The target is a bacterial PIN domain-containing protein: MTTLFADTFYWIALADFADSAHQRALALTAARASSRIITTDEVLTEYLTFFSTAPEPLRREAAESVVGILASSVIRVIPQSRDSFLAGLQLYRARPDKGYSLVDCISMQAMRKEGLTEVLTNDRHFEQEGFRALFRDS

The starting design is a 69-residue minibinder: DERRREEREERRKIEMMIGLRAILFILAFLDAVDDDDDDDDDDDDIADKLLEIFDEMEDELQKIYEKYQ

Computed backbone of the complex, before any changes:
């Protein structure tokens, strides 16, 4: 059994048919259908922030998609905590020359703690920290 | 031009509604597969069933595109 980390990029790619990564996100979902997924409260926060200026029906549906993610038996959402925030901040401070967001740093530290090596993202920042960014595979 | 912009915005809204709802369908399907661990389903069967869900989503989009052409 493999477990994948899901970045904000993945959730948005699934939700938005106009996203250039949408078809790739569907293909990866099908190819990795037997894998478990780990994501975080921080990723879901960033995901919903993407919809902040969207029309009311979209804001409603985006919130419902998060409720579904939280209820799923195949997705584990790591809750926010002071410990995860400080672990992310530690990496953020250790890489002042990198353009990492704090959400990325929290995700990377969560992946390390869980022993994960693969992430559903196209962000090369994860590759810079030694993870495999699945949307970047050729 | 303003009408074209409004039509593109409405179409994009509908596309995203379908995508957001599709996340819920995908999760419900994967939850059901996980709950039935004694099944003979393999990775190829699971992937094929997901692709059927994706085909239904594409059919919905095609109907929307035909309606708003």
């Amino acid at each position: 059994m493999t477990t994948l980390f899901a970045d904000t990029f993945y959730w948005i790619a699934l939700a938005d048919f106009a996203d250039s990564a949408h078809q790739r996100a569907l293909a990866l979902t099908a190819a990795r259908a037997s894998s478990r997924i780990i994501t975080t409260d921080e990723v879901l926060t960033e995901y919903l922030t993407f919809f902040s200026t969207a029309p009311e029906p979209l804001r409603r549906e985006a919130a419902e998609s998060v409720v579904g993610i939280l209820a799923s038996s195949v997705i584990r959402v790591i809750p926010q905590s002071r410990d995860s925030f400080l672990a992310g901040l530690q990496l953020y401070r250790a890489r002042p020359d990198k353009g990492y967001s704090l959400v990325d740093c929290i995700s990377m530290q969560a992946m390390r703690k869980e022993g994960l090596t693969e992430v559903l993202t196209n962000d090369r920042h994860f590759e810079q920290e030694g993870f495999r960014a699945l949307f970047r595979d050729s | 031009d303003e009408r074209r912009r409004e039509e593109r915005e409405e179409r994009r809204k509908i596309e995203m509604m379908i995508g957001l709802r599709a996340i819920l369908f995908i999760l419900a399907f994967l939850d059901a597969v996980d709950d039935d661990d004694d099944d003979d389903d393999d990775d190829d069967d699971i992937a094929d069933k997901l692709l059927e869900i994706f085909d239904e989503m594409e059919d919905e989009l095609q109907k929307i595109y035909e309606k708003y052409q």

The binder's first helix crosses a largely nonpolar target surface including Ala15, Phe51, Leu58 and Ile69, with Asp16 at one end and Ser72, Ser73 and Arg36 at the other. Its second helix meets target Phe17, Leu26 and Ala30. Nothing here is measured; every structure and effect is predicted. Each candidate makes substitutions in the incumbent, the best binder so far.

Problem: Binder Met16 touches target Asp16, Phe51 and Leu58, Leu24 touches target Ser65, and Leu30 touches target Ala33 and Val74. Should the combination M16F, L24V and L30F be avoided?

Solution: Not necessarily; it is predicted to be neutral, and the incumbent stays. Phe16 adds target Ala15 and Phe50, Phe30 adds target Thr29, and Val24 keeps its contact. Binder Asp31 loses target Ser72, so gains and losses may cancel.

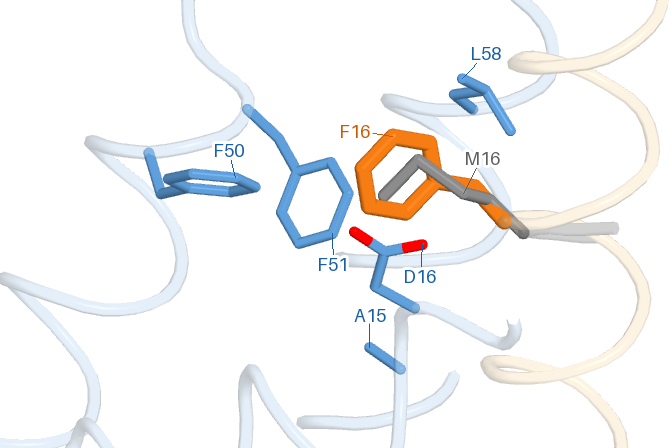
M16F is shown with target Ala15, Asp16, Phe50, Phe51 and Leu58, with the old side chain gray, the new orange and the target blue. These views use one predicted model apiece and draw its polar contacts as dashes; the description keeps to bonds found in a majority of the models.

Problem: Binder Leu20 sits among target Ala15, Phe51, Glu61 and Ala62. Does L20Y make a better or a worse binder?

Solution: A far worse one, by prediction. The candidate cannot be placed reliably on the target. Perhaps this mostly nonpolar pocket cannot accommodate tyrosine's hydroxyl.

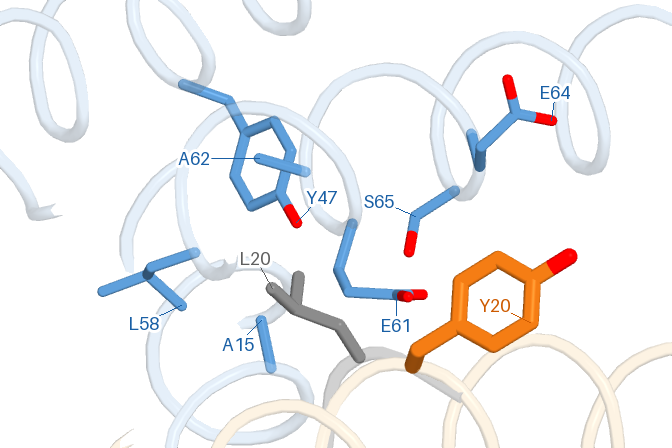
L20Y is shown with target Ala15, Tyr47, Glu61 and Ala62.

Problem: Binder Asp31 hydrogen-bonds to target Ser72 and Ser73, including the latter's backbone. What outcome is expected from D31Q?

Solution: Binding is likely impaired. Gln31 keeps only a bond to the Ser73 side chain, and binder Asp34 loses its own. Glutamine may be too long for this loop.

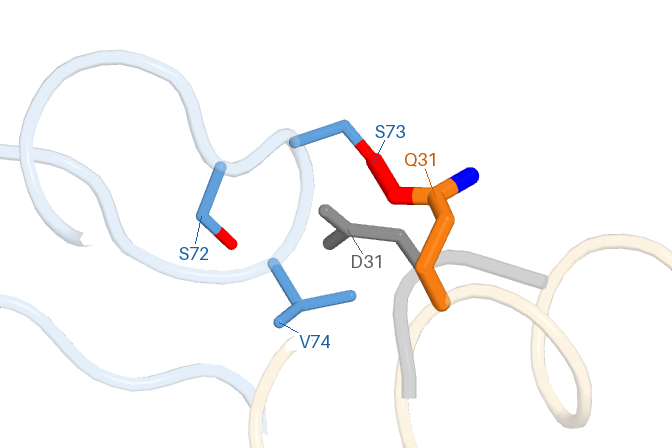
D31Q is shown with target Ser72, Ser73 and Val74.

Problem: Leu61, in the binder's second helix, rests against target Phe17. Should L61D be avoided?

Solution: Yes, predicted binding drops. Asp61 still meets the ring, but binder Met57 no longer does. A carboxylate is probably a poor partner for this aromatic surface.

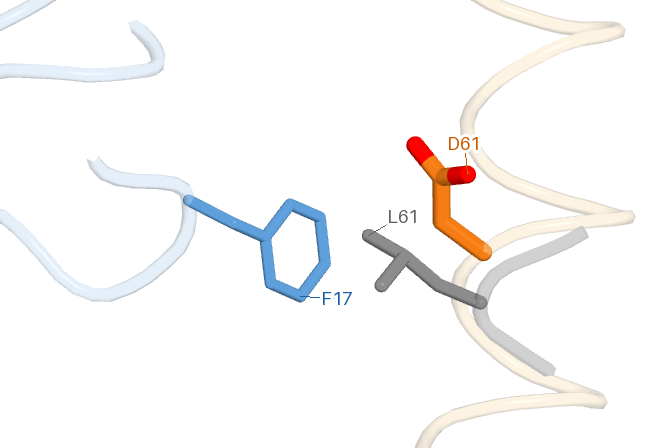
L61D is shown with target Phe17.

Problem: Return to binder Asp31 and its bonds to target Ser72 and Ser73. Does D31N help or hurt?

Solution: Neither; modelled binding stays comparable, and the incumbent stands. Asn31 preserves the hydrogen bonds, suggesting that length and shape matter more here than charge.

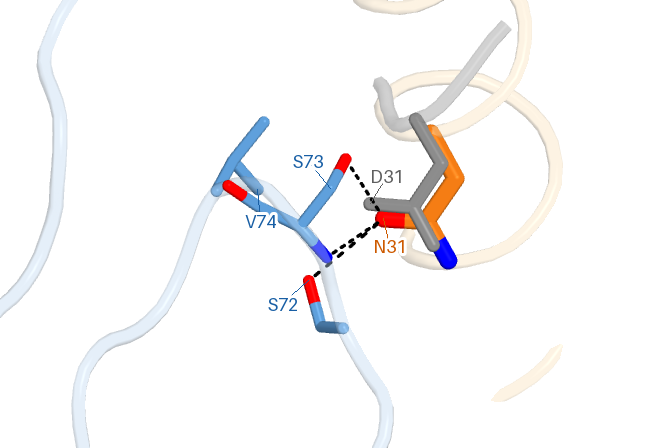
D31N is shown with target Ser72, Ser73 and Val74.

Problem: Binder Met17 lies against target Pro57, Leu58 and Glu61. How should M17I compare with the incumbent?

Solution: It is likely comparable, and is not kept. The shorter Ile17 gives up Pro57, a contact that appears dispensable.

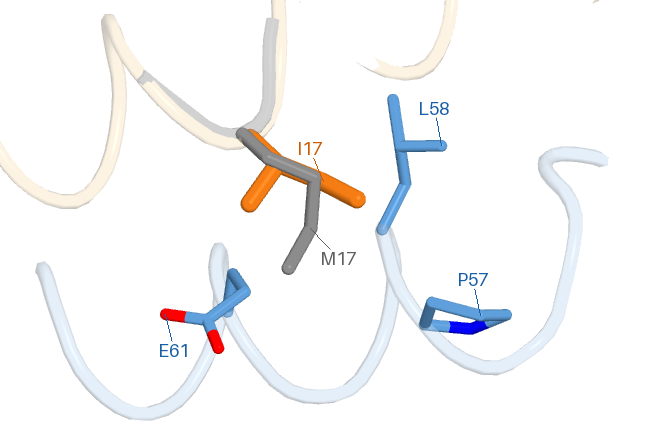
M17I is shown with target Pro57, Leu58 and Glu61.

Problem: Leu50, in the binder's second helix, contacts target Ala30. Should L50R be avoided?

Solution: Yes, predicted binding drops sharply, and no dependable arrangement of the complex emerges. A long, charged side chain probably fits badly where the helices meet.

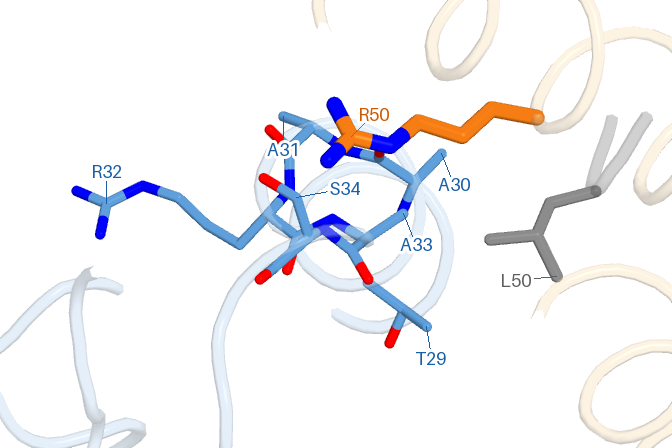
L50R is overlaid on the earlier design's pose beside target Thr29 through Ser34.

Problem: Asp55, also in the second helix, has no stable target contact. Does D55A make the binder better or worse?

Solution: Neither, as computed, so the incumbent remains. Ala55 also stays clear of the target, which may explain the tolerance.

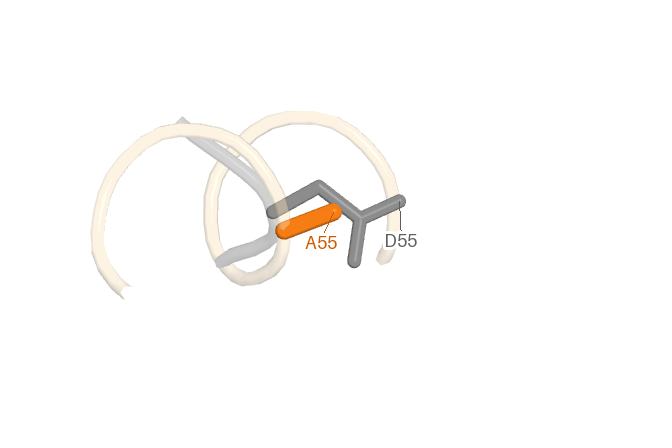
D55A is shown with no target residue close enough to draw.

Problem: Binder Met16 and Leu20 share target Phe51, while Ala47 touches target Ala30. What is expected from M16L, L20F and A47S together?

Solution: Binding is likely improved, and this candidate becomes the incumbent. Leu16 keeps methionine's partners, Phe20 adds target Tyr47 and Ser65, and Ser47 hydrogen-bonds to the backbone of target Ala30. Packing or the new bond could be responsible; this candidate cannot separate them.

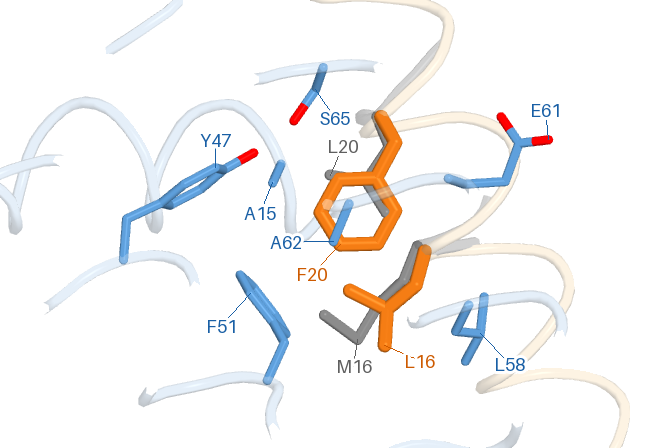
L20F and M16L are shown with target Ala15, Tyr47, Phe51, Leu58 and Ser65.

Problem: Asp35, in the binder's first helix, makes no lasting target contact. Should D35E be avoided?

Solution: No, it boosts predicted binding and is carried forward. Glu35 has no steady partner either, so direct contacts do not explain the gain. Elsewhere, binder Ser47 adds a bond to the backbone of target Ala31, and Leu51 meets target Leu26 and Ala27.

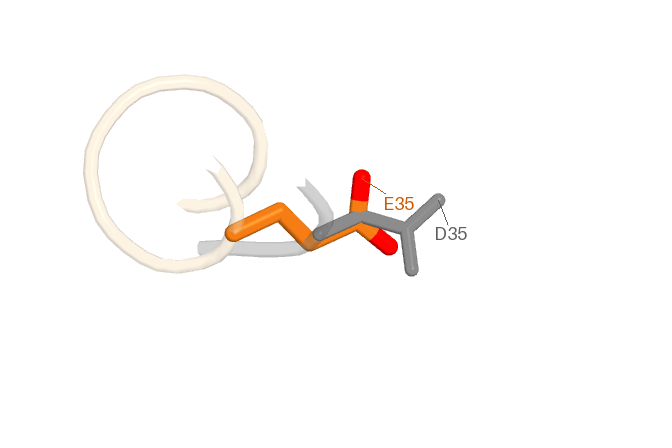
D35E is shown with no target residue in range.

Problem: Met57, in the binder's second helix, now lacks a steady target contact. Does M57Y give a better or a worse binder?

Solution: A much worse one in the prediction. Tyr57 only grazes target Phe17, while binder Ser47 loses target Ala31 and Leu51 loses target Leu26. The bulky ring may shift the second helix.

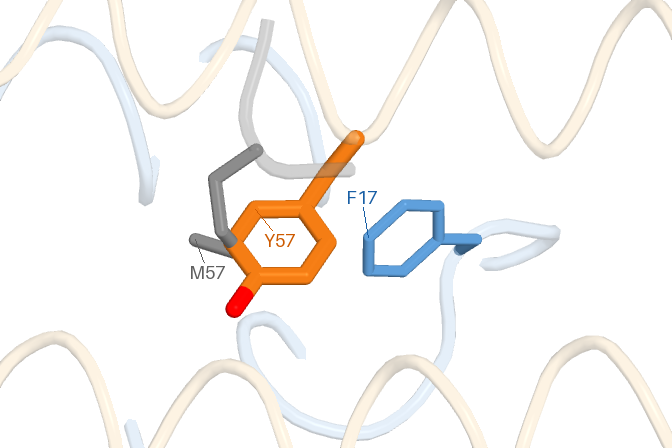
M57Y is shown with target Phe17.

Problem: Binder Glu58 lies against target Phe17 and His22 and hydrogen-bonds to the histidine. What should E58L do?

Solution: Binding is likely to be severely impaired. Leu58 holds neither partner, and binder Leu50 loses target Ala30. Glutamate's reach and polar tip seem to anchor this helix in a way leucine cannot.

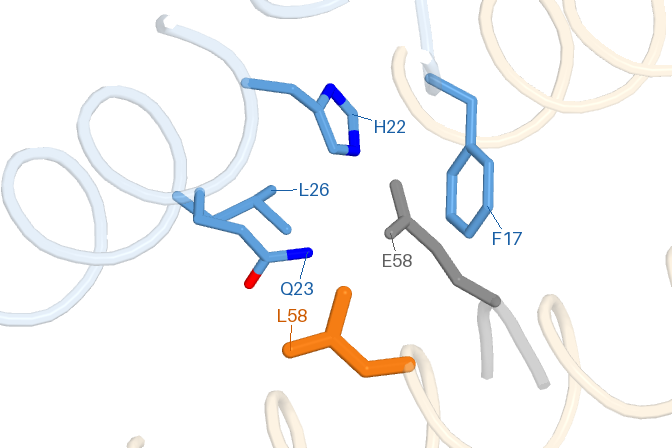
E58L is shown with target Phe17, His22, Gln23 and Leu26.

Problem: Binder Glu9 has no regular target partner, Lys13 touches target Leu58, and Met17 touches target Leu58 and Glu61. Should E9R with K13D and M17I be avoided?

Solution: Yes, computed binding falls, although contacts at these positions are unchanged. Binder Ser47 loses target Ala31, and Leu51 loses target Leu26. M17I alone is neutral in the starting design, so the charge reversals are plausible causes, but neither is isolated.

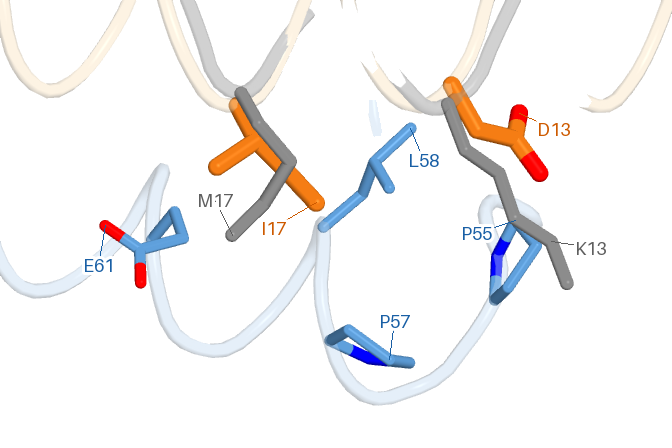
M17I and K13D are shown with target Pro55, Pro57, Leu58 and Glu61.

Problem: Binder Lys13 touches target Leu58, and Leu50 touches target Ala30. Binder Glu15 meets target Phe17 and Ala18, near the like-charged Asp16. Do K13D, E15M and L50A together help or hurt?

Solution: They hurt predicted binding greatly. Asp13 keeps Leu58, Met15 removes the charge conflict but keeps only Phe17, and Ala50 falls short of the target. Lost packing at position 50 may contribute, though the effects are entangled.

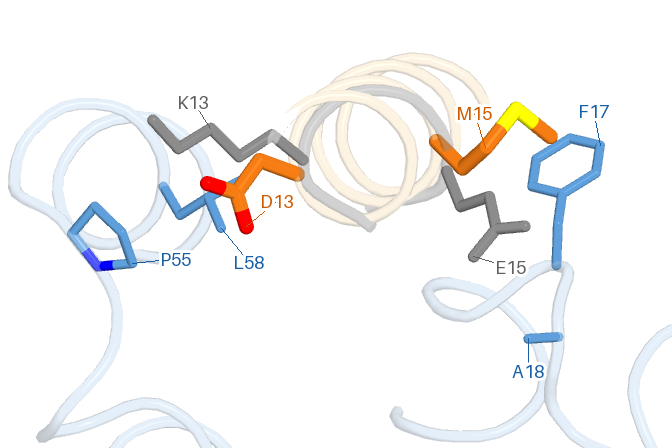
E15M and K13D are shown with target Phe17, Ala18, Pro55 and Leu58.

Problem: Binder Leu24 brushes target Glu64, Ser65 and Gly68, Leu51 rests on target Leu26 and Ala27, and Met57 has no steady partner. What is expected from L24I, L51A and M57Y?

Solution: Binding is likely far weaker. Ile24 remains peripheral, Ala51 loses the target, and Tyr57 hydrogen-bonds to target His22. M57Y is already very costly alone, so the price of shortening Leu51 is uncertain.

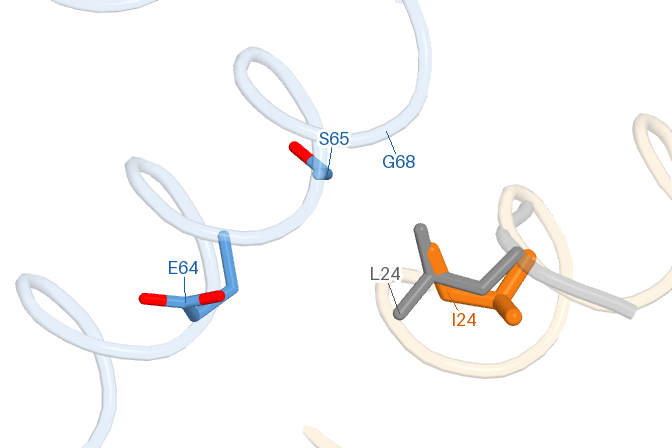
L24I is shown with target Glu64, Ser65 and Gly68.

Problem: Binder Phe20 contacts target Ala15, Phe51, Leu58, Glu61 and Ala62. Should the reversion F20L be avoided?

Solution: No, predicted binding rises, making this the incumbent. Leu20 keeps all those partners except Leu58. Binder Glu15 gains a backbone-to-backbone hydrogen bond with target Phe17, and Leu27 reaches target Gly68, so leucine may let the helix settle better. The earlier triple substitution therefore probably owes its gain to M16L, A47S or both.

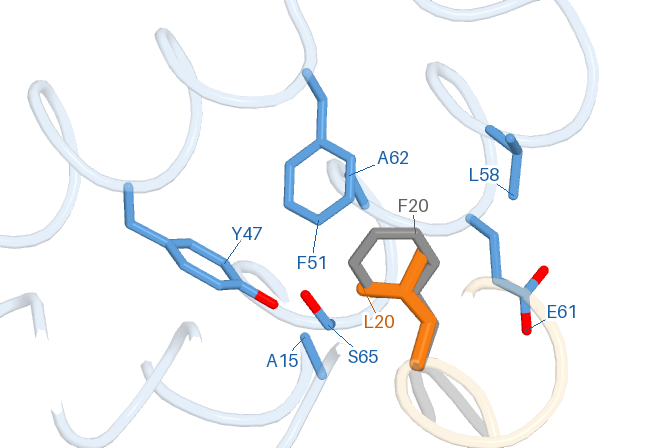
F20L is shown with target Ala15, Phe51, Leu58, Glu61 and Ala62.

Problem: With Leu20 restored, binder Met57 still has no stable target contact. Does M57Y make this binder better or worse?

Solution: Far worse, as modelled. Tyr57 finds no steady partner, binder Ser47 loses target Ala31, and Leu51 loses target Leu26 and Ala27. A disturbed second helix is again plausible.

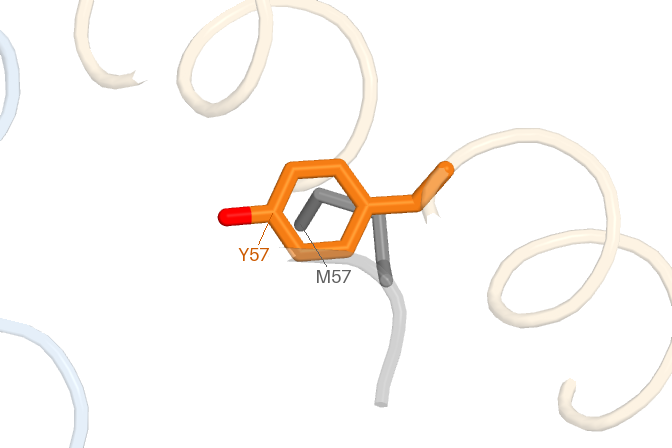
M57Y is shown with no target residue near enough to include.

Problem: Arg11, in the binder's first helix, makes no persistent target contact. What outcome is expected from R11M?

Solution: Binding is likely impaired. Met11 also stays off the target, while binder Glu15 loses its backbone bond to target Phe17 and its contact with Ala18. The effect seems indirect, and its cause is unclear.

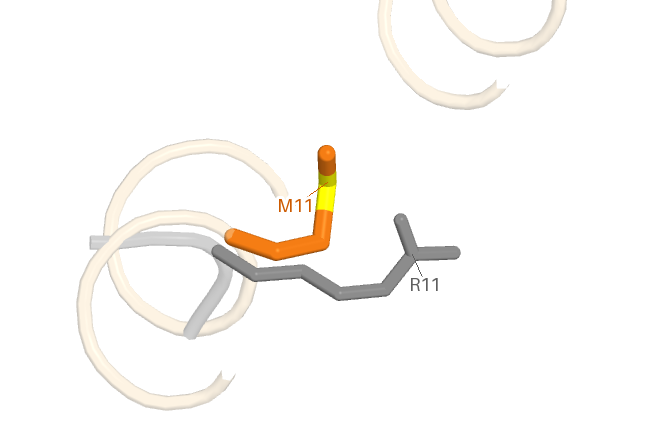
R11M is shown with no target residue in range.

The best design comes from the F20L candidate. It carries M16L, D35E and A47S and is predicted to bind far better than the start, with a confidently modelled interface: DERRREEREERRKIELMIGLRAILFILAFLDAVDEDDDDDDDDDDISDKLLEIFDEMEDELQKIYEKYQ

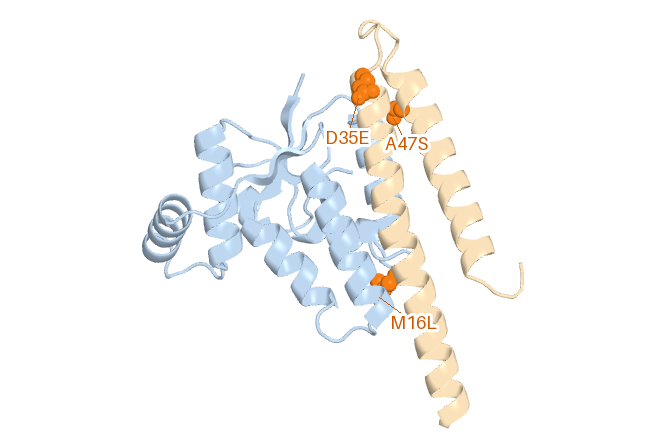
The final complex shows the target in pale blue, the binder in pale orange and the side chains that differ from the start as orange spheres.

On the binder's first helix, the predictions favor nonpolar side chains of moderate size: Leu16 and Leu20 around target Phe51, followed by Ile23, Leu27 and Leu30. At position 20, leucine does better than phenylalanine and much better than tyrosine. Polar contacts flank this strip, with salt bridges from Arg12 to target Asp16 and from Asp34 to target Arg36, neither tested by substitution. Position 31 suits a short aspartate or asparagine facing target Ser72 and Ser73.

On the second helix, they favor Ser47 bonding to the backbone of target Ala30 and Ala31, nonpolar Leu50, Leu51 and Phe54 along target Leu26 to Ala30, and Glu58 beside target Phe17 and His22. They argue against glutamine at binder position 31, arginine at 50, tyrosine at 57, leucine at 58 and aspartate at 61. Even positions without steady target contact deserve care, since the predictions prefer Glu35 to aspartate and Arg11 to methionine.